The target was a bacterial YbaK/aminoacyl-tRNA synthetase-associated domain-containing protein: MAKLGFDPSIMLKTLVVELAPSGKLAVAVVPVSYQLDFKAFASAVGAKKVTMAAPETAERATGYIVGGISPSGQKKRLPICIDESVLEQPRVLVSGERRGLSVELSPSDLVTVTGAVTAKIAC

The starting binder was a nanobody, numbered sequentially along its chain: QVQLQESGGGLVQPGGSLRLSCAASGSIFSIYSMGWYRQAPGKQRELVAAITTNGRPNYADSVKGRFTISRDNAKNTVYLQMNSLKPEDTAVYYCTALLILSLKMYWGQGTQVTVSS

Co-folded model of the target and the binder:
Amino acid sequence: MAKLGFDPSIMLKTLVVELAPSGKLAVAVVPVSYQLDFKAFASAVGAKKVTMAAPETAERATGYIVGGISPSGQKKRLPICIDESVLEQPRVLVSGERRGLSVELSPSDLVTVTGAVTAKIAC
Amino acid sequence: QVQLQESGGGLVQPGGSLRLSCAASGSIFSIYSMGWYRQAPGKQRELVAAITTNGRPNYADSVKGRFTISRDNAKNTVYLQMNSLKPEDTAVYYCTALLILSLKMYWGQGTQVTVSS
Repeated sequence: MAKLGFDPSIMLKTLVVELAPSGKLAVAVVPVSYQLDFKAFASAVGAKKVTMAAPETAERATGYIVGGISPSGQKKRLPICIDESVLEQPRVLVSGERRGLSVELSPSDLVTVTGAVTAKIAC
Repeated sequence: QVQLQESGGGLVQPGGSLRLSCAASGSIFSIYSMGWYRQAPGKQRELVAAITTNGRPNYADSVKGRFTISRDNAKNTVYLQMNSLKPEDTAVYYCTALLILSLKMYWGQGTQVTVSS
């Protein structure tokens, strides 16, 4: 497994957000050195307002996926949006199985595996 | 944390079929985006197929129409049905799981697929 030096622009973080007025949840993926632009995210997903999901709400999103049959007739999926800057890098780092070990992966593989859309959502 | 175990690899004639299985333990299978990577000798690891938590599949161009990925959340298993196999499909195939909420990726130990006459 190849290791890159620490560059905050290729290390990623996820943020669970709540869309208004629908109350639906979504996931933003941005470089750790950037912040989520909530207005840009709202525009990208067609919501009027976006806020950070409360911890219990984010936990329910995980439980929704884990705990059984999704009300899928109502919900299509948890939308995931990856910031466009991620695609400018040849590789990005995600956590591996072992503590402290990072895994290199192409940005295109990340998009494919997650089914994410891309937009400018970081600032 | 999820643990992944592949099975179903082996030796097969060109034009033949194999079905790979990947059993996940650790209980929370449905929250993972699942995938199959392969690595032939001297080549870089490549994504072959992926299936989202909602069951949407995606494929590398080289396997479209020949391979089918599926998941059975009740059995905590992901499958790769490989039809019309070619010698260039020869590789070690790895099952992968990505937990998007924490950006953690897990890999199986791999299973060998050899397509040869």

The site was largely hydrophobic. The binder's CDR3 lay against target strand residues L12, T14 and V94 and formed backbone hydrogen bonds with S95. CDR1, CDR2 and the framework covered the target helix bearing D109, T112 and V113, while CDR1 also reached target loop residues I65 and V66. All structures and binding effects here were computed, not measured.

## Design 1: N54A/M105L

N54A/M105L yielded a binder predicted to grip the target less firmly than the starting design. In CDR2, N54 had rested against target R77, and in CDR3, M105 had paired with the target's S95 backbone. The variant could not be placed reliably, so no new contacts explained the loss.

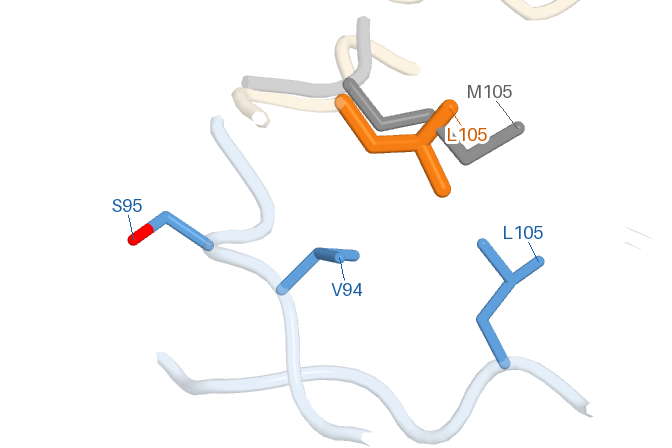
M105L near target V94, S95 and L105, with the old side chain gray, the new one orange and target residues blue. Here and below, any dashes link polar atoms that lie close in one sampled model; a bond that most other predictions lack is treated as absent in the text.

## Design 2: I31L/M105L

Adding I31L/M105L made no real difference to predicted binding, and neither was kept. In CDR1, residue 31 traded target I65 for T62 while holding V66. Binder L105 preserved the S95 backbone pairing and added contact with target V94 and V103. Leucine thus seemed acceptable there, casting suspicion on N54A in design 1.

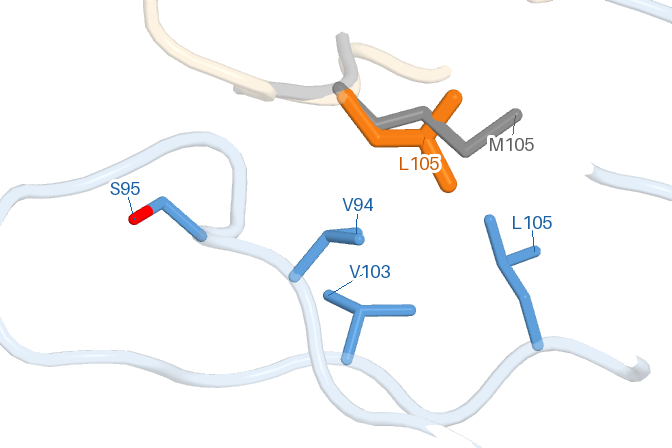
M105L beside target V94, S95, V103 and L105.

## Design 3: I31L/S102P

With I31L/S102P, predicted binding improved greatly, and this became the working design. L31 left target I65 and V66 and only grazed G63 and Y64. P102, like the serine before it, hardly met target T14. Around it, CDR3 rearranged: the backbone hydrogen bond to T14 passed from binder L101 to I100, which also gained target V66. Proline restricts the backbone and may have set the loop in a favorable shape, though it was never tested alone.

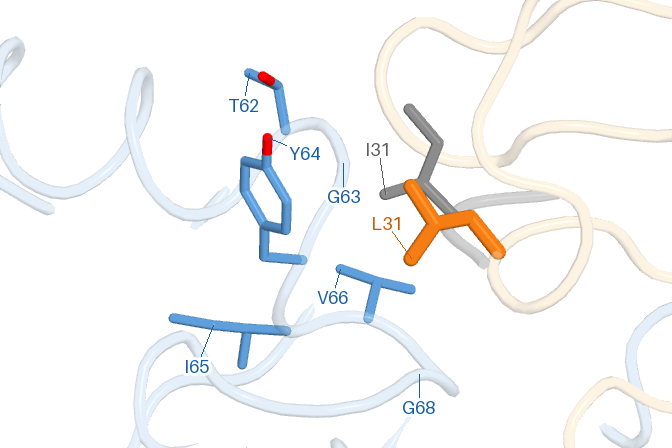
I31L near target T62, G63, Y64, I65, V66 and G68.

## Design 4: N54Q/L98W

N54Q/L98W gave a binder expected to hold far less firmly than the working design. Q54 retained the contact with target R77. In CDR3, W98 kept target V113 and reached target L105, but binder S33 lost its packing against V113, and binder I100 and L101 lost V66. The large indole may have crowded its neighbors off the surface.

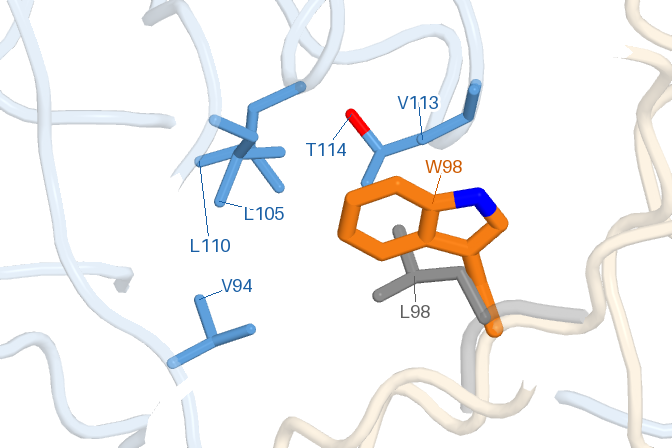
L98W among target V94, L105, L110, V113 and T114.

## Design 5: N54A/M105L

Adding N54A/M105L to the working design tightened predicted binding, and both were carried forward. A54 gave up close contact with target R77, merely brushing it, G68 and I69. Binder L105 reproduced methionine's contacts with target S95, V103 and L105. These contacts did not explain the gain. The same pair had hurt in design 1, so its effect evidently depended on the I31L/S102P background.

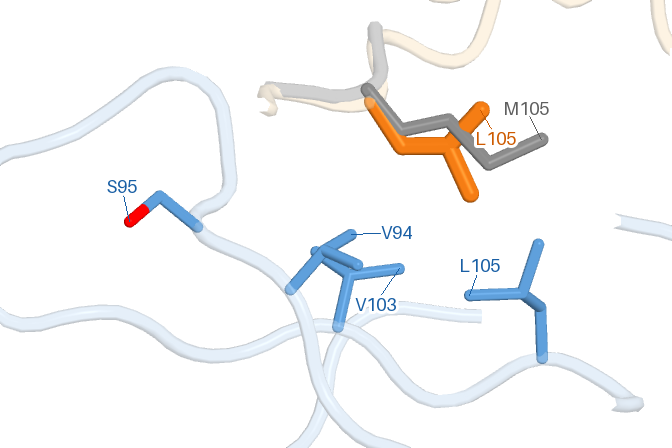
M105L against target V94, S95, V103 and L105.

## Design 6: I28T/A54N

Under I28T/A54N, predicted binding was essentially unaffected, and the working design stood. Neither isoleucine nor threonine at CDR1 position 28 engaged the target consistently. The restored N54 met target G68 and hydrogen-bonded to the I69 backbone, perhaps gaining no more than it cost to strip water from the amide.

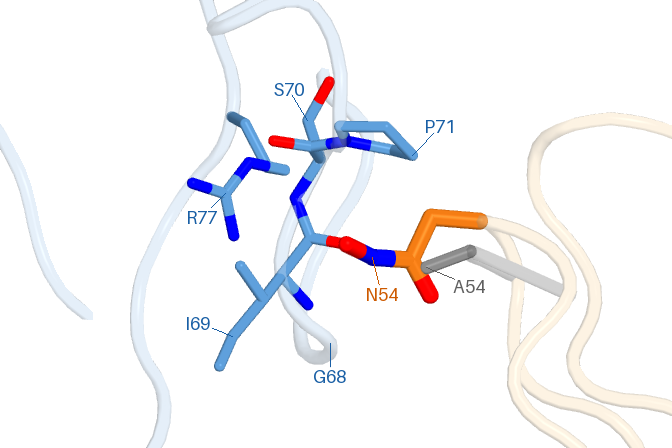
A54N near target G68, I69, S70, P71 and R77.

## Design 7: A50G/L98T

A50G/L98T produced a binder predicted to grip far less firmly. A50 in CDR2 and L98 in CDR3 had both pressed against target V113, and neither smaller replacement held any lasting contact. The binder moved on the target, and its T53 lost target I65, V66 and R77. Removing nonpolar surface around V113 probably loosened a central anchor.

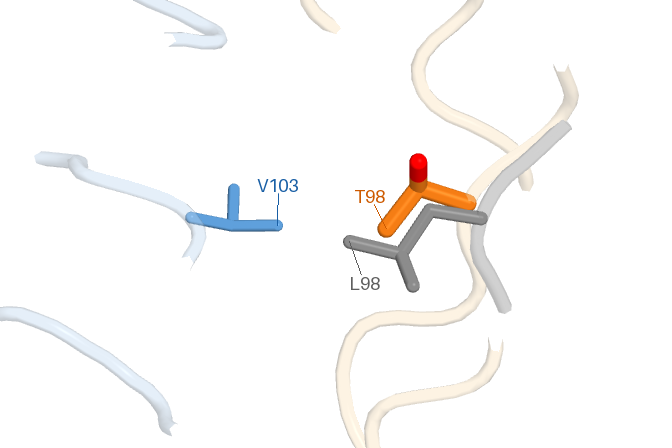
L98T near target V103, with the old binder laid onto the new pose.

## Design 8: N58W/L103F

Adding N58W/L103F made predicted binding much weaker. In CDR2, W58 touched target T112 as asparagine had. In CDR3, F103 kept leucine's partners, target L12, T14 and V94, and reached L110. However, binder T53 lost target I65 and R77, and binder I100 lost V66. One or both rings may have propped the interface open.

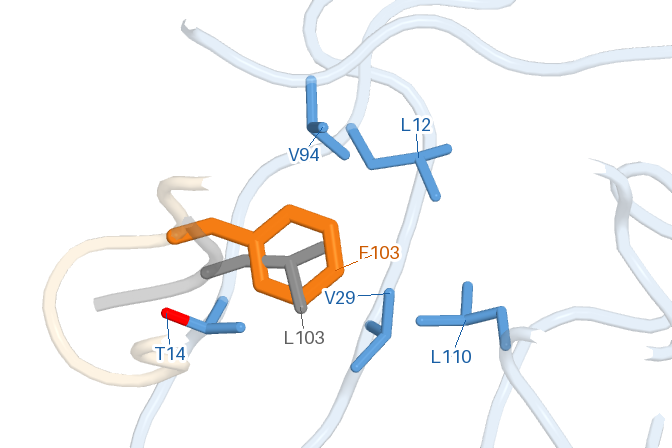
L103F among target L12, T14, V29, V94 and L110.

## Design 9: S33F/L103W

With S33F/L103W, predicted binding suffered badly. In CDR1, S33 had sat against target V113 and hydrogen-bonded to its backbone, while binder L103 had occupied the target's L12, T14 and V94 patch. No dependable arrangement emerged for the variant, plausibly because at least one site lacked room for a ring.

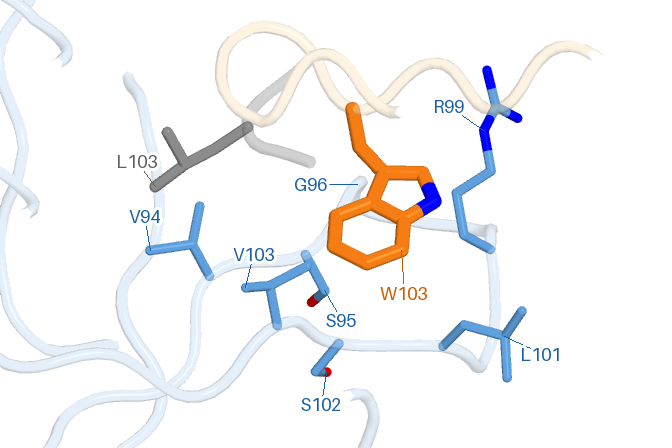
L103W with target V94, S95, G96, R99, L101, S102 and V103.

## Design 10: L31K/A54S

L31K/A54S yielded a binder expected to grip about as firmly, and it was not adopted. K31 exchanged leucine's contact with target I65 for contact with G63 and a hydrogen bond to the T62 backbone. S54, like alanine, only skimmed target G68 and R77. Both positions appeared peripheral enough to accept polar side chains.

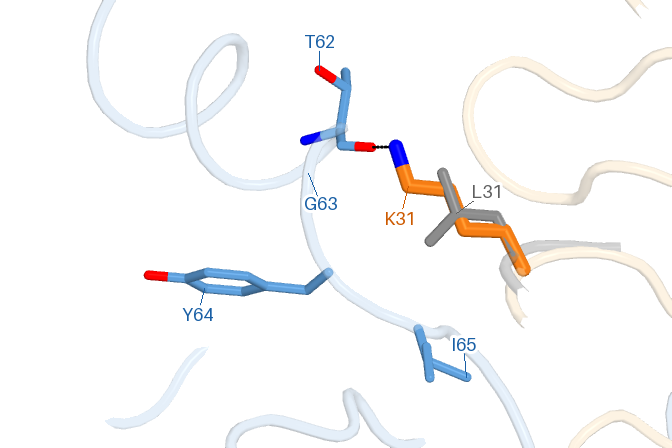
L31K beside target T62, G63, Y64 and I65.

## Design 11: I28T/S33A

Adding I28T/S33A strengthened predicted binding, giving a new working design. Residue 28 remained clear of the target. A33 stayed against target V113 without serine's hydrogen bond, and binder I100 lost its T14 hydrogen bond and I80 contact. A methyl group may have suited the nonpolar valine better than a partly buried hydroxyl. Design 6 suggested that I28T mattered little, but S33A was not isolated.

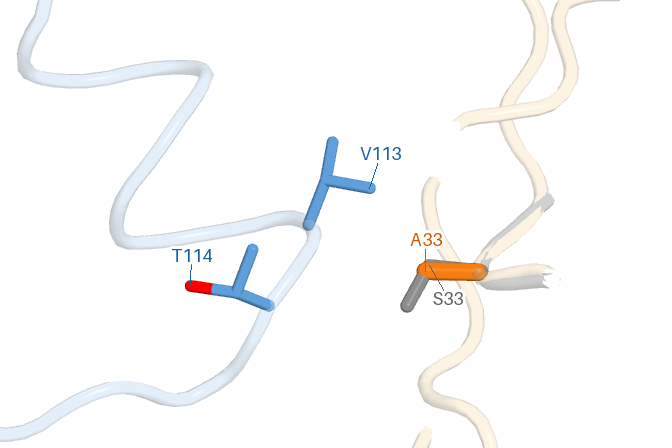
S33A beside target V113 and T114.

## Design 12: L101F/L103I

For L101F/L103I, predicted binding declined. In CDR3, F101 kept target V16 and T62 but exchanged A61 for T14 and A58. I103 retained leucine's partners and added target K13. Binder I100 regained target T14 and I80, yet binder L31 and T53 lost I65, and T53 lost its V66 hydrogen bond. The reshaped CDR3 seemed to fit at the expense of that target loop.

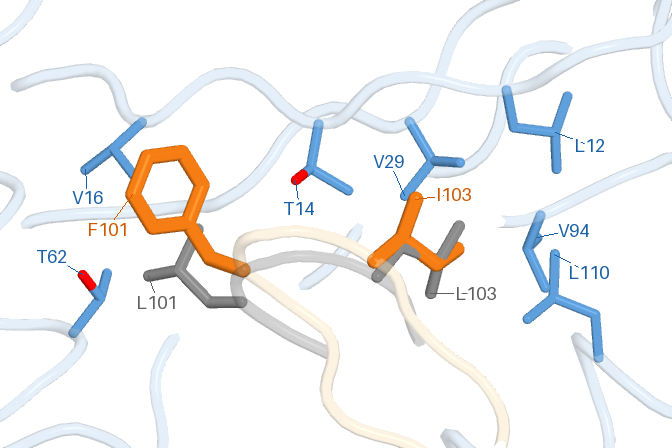
L101F and L103I among target L12, T14, V16, V29, T62, V94 and L110.

## Design 13: T52E/R56Q

T52E/R56Q, both in CDR2, gave a binder predicted to hold less firmly. T52 had only skirted target T112 through G115, whereas E52 formed a salt bridge with R77, met T114 and hydrogen-bonded to the G115 backbone. Q56 lost arginine's faint contact with target G115, and binder T53 lost I65. The new polar bonds may not have repaid the cost of partly burying a carboxylate.

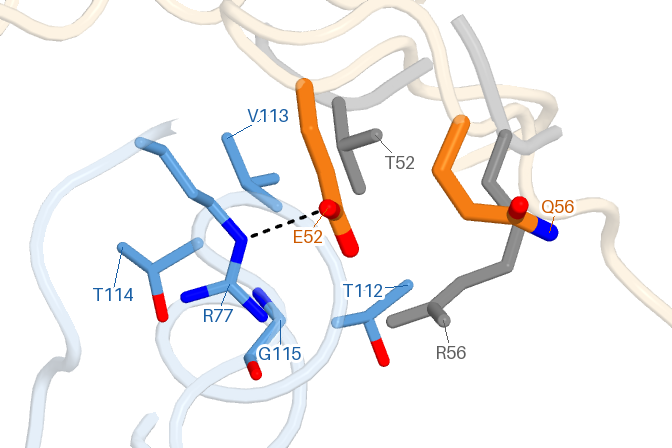
T52E and R56Q near target R77, T112, V113, T114 and G115.

## Design 14: L105F/Y106F

Adding L105F/Y106F left predicted binding about the same, so neither was retained. Binder F105 kept the S95 backbone pairing and added contact with target V103 and L105, although binder K104 lost S95. F106 lay against target E97 as tyrosine had, suggesting that the hydroxyl was dispensable.

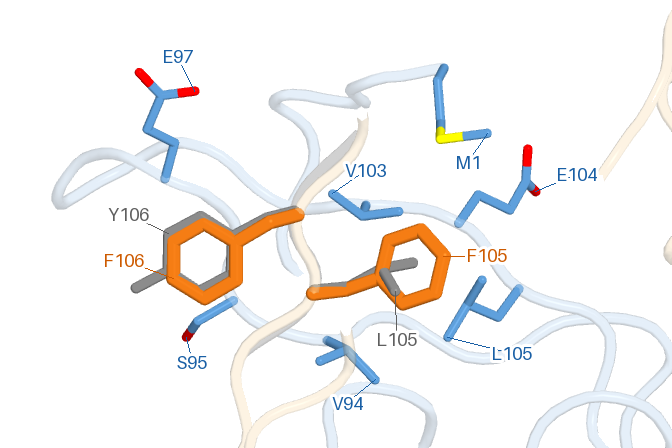
L105F and Y106F with target M1, V94, S95, E97, V103, E104 and L105.

## Design 15: L101K/Y106F

With L101K/Y106F, predicted binding fell sharply. F106 again preserved the contact with target E97. K101 kept only V16 of leucine's partners, losing target A61 and T62, and binder T53 lost I65. Since Y106F had been tolerated in design 14, the likelier cause was a charge entering a mostly nonpolar patch.

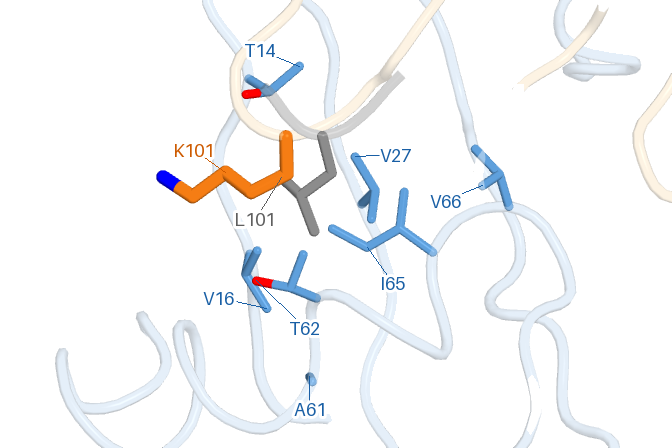
L101K among target T14, V16, V27, A61, T62, I65 and V66.

## Design 16: A33V/K104L

A33V/K104L yielded a binder expected to grip far less firmly. V33 still met target V113, and CDR3's L104 still met target S95. Despite gains elsewhere, binder L98 lost V113, binder L47 lost T112, and binder T53 lost its V66 hydrogen bond. Valine's branching may have crowded the helix contact, though K104L could also have contributed.

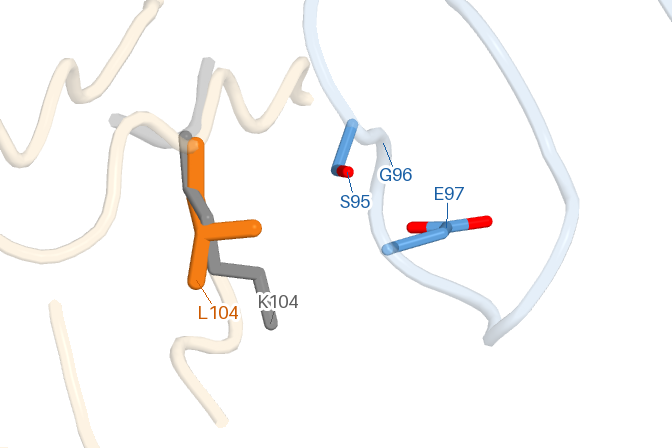
K104L beside target S95, G96 and E97.

## Design 17: A50E/I100L

Adding A50E/I100L made predicted binding much weaker. Binder A50 had faced target V113, and I100 in CDR3 had bridged target V66 and T114. The variant had no trustworthy placement. A carboxylate forced against valine was a plausible cause, but the change in branching at position 100 could not be excluded.

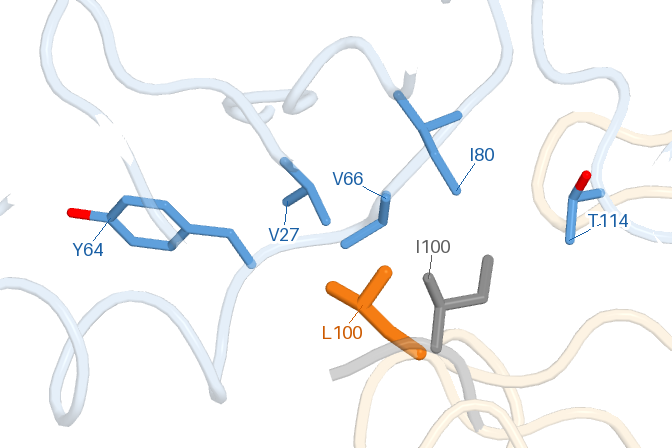
I100L near target V27, Y64, V66, I80 and T114, with the variant laid onto the earlier design's pose.

## What the predictions favored

Design 11 was best overall, with a confidently modelled interface and predicted binding far stronger than at the start. It carried I28T/I31L/S33A/N54A/S102P/M105L: QVQLQESGGGLVQPGGSLRLSCAASGSTFSLYAMGWYRQAPGKQRELVAAITTAGRPNYADSVKGRFTISRDNAKNTVYLQMNSLKPEDTAVYYCTALLILPLKLYWGQGTQVTVSS

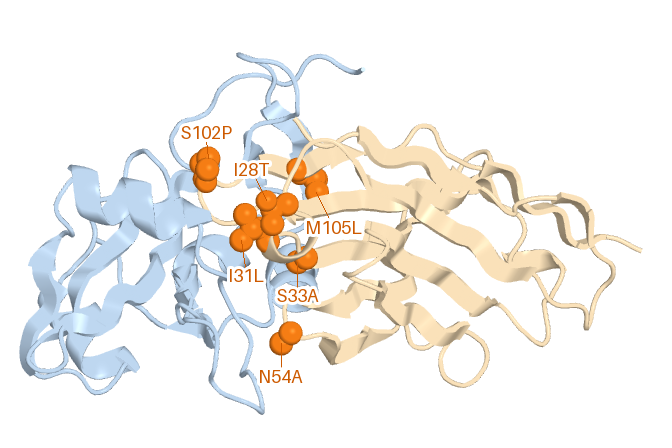
The final complex, with the target pale blue, the binder pale orange and side chains that differ from the start as orange spheres.

The predictions favored a close, nonpolar fit around target V113, with alanines at binder positions 33 and 50 and leucines at 47 and 98. Alongside, binder Y37 hydrogen-bonded to target D109 and binder N58 met T112. In CDR3, they favored aliphatic side chains beside P102: I100 against target V66 and T114, L101 against V16, A61 and T62, and L103 against L12, T14 and V94. Binder position 105 accepted several hydrophobic residues, with its backbone paired to target S95. Binder T53's hold on target I65 and V66 was repeatedly eroded in poorer designs, while binder positions 28, 31 and 54 tolerated variation on the improved background.

Because substitutions came in pairs, individual blame remained an inference. Still, the predictions argued against aromatic bulk at binder positions 33, 58, 98, 101 and 103, branching at 33, charge at 50, 52 and 101, and shrinking 50 and 98 together. Extra contacts at one position seldom helped when the rest of the interface loosened.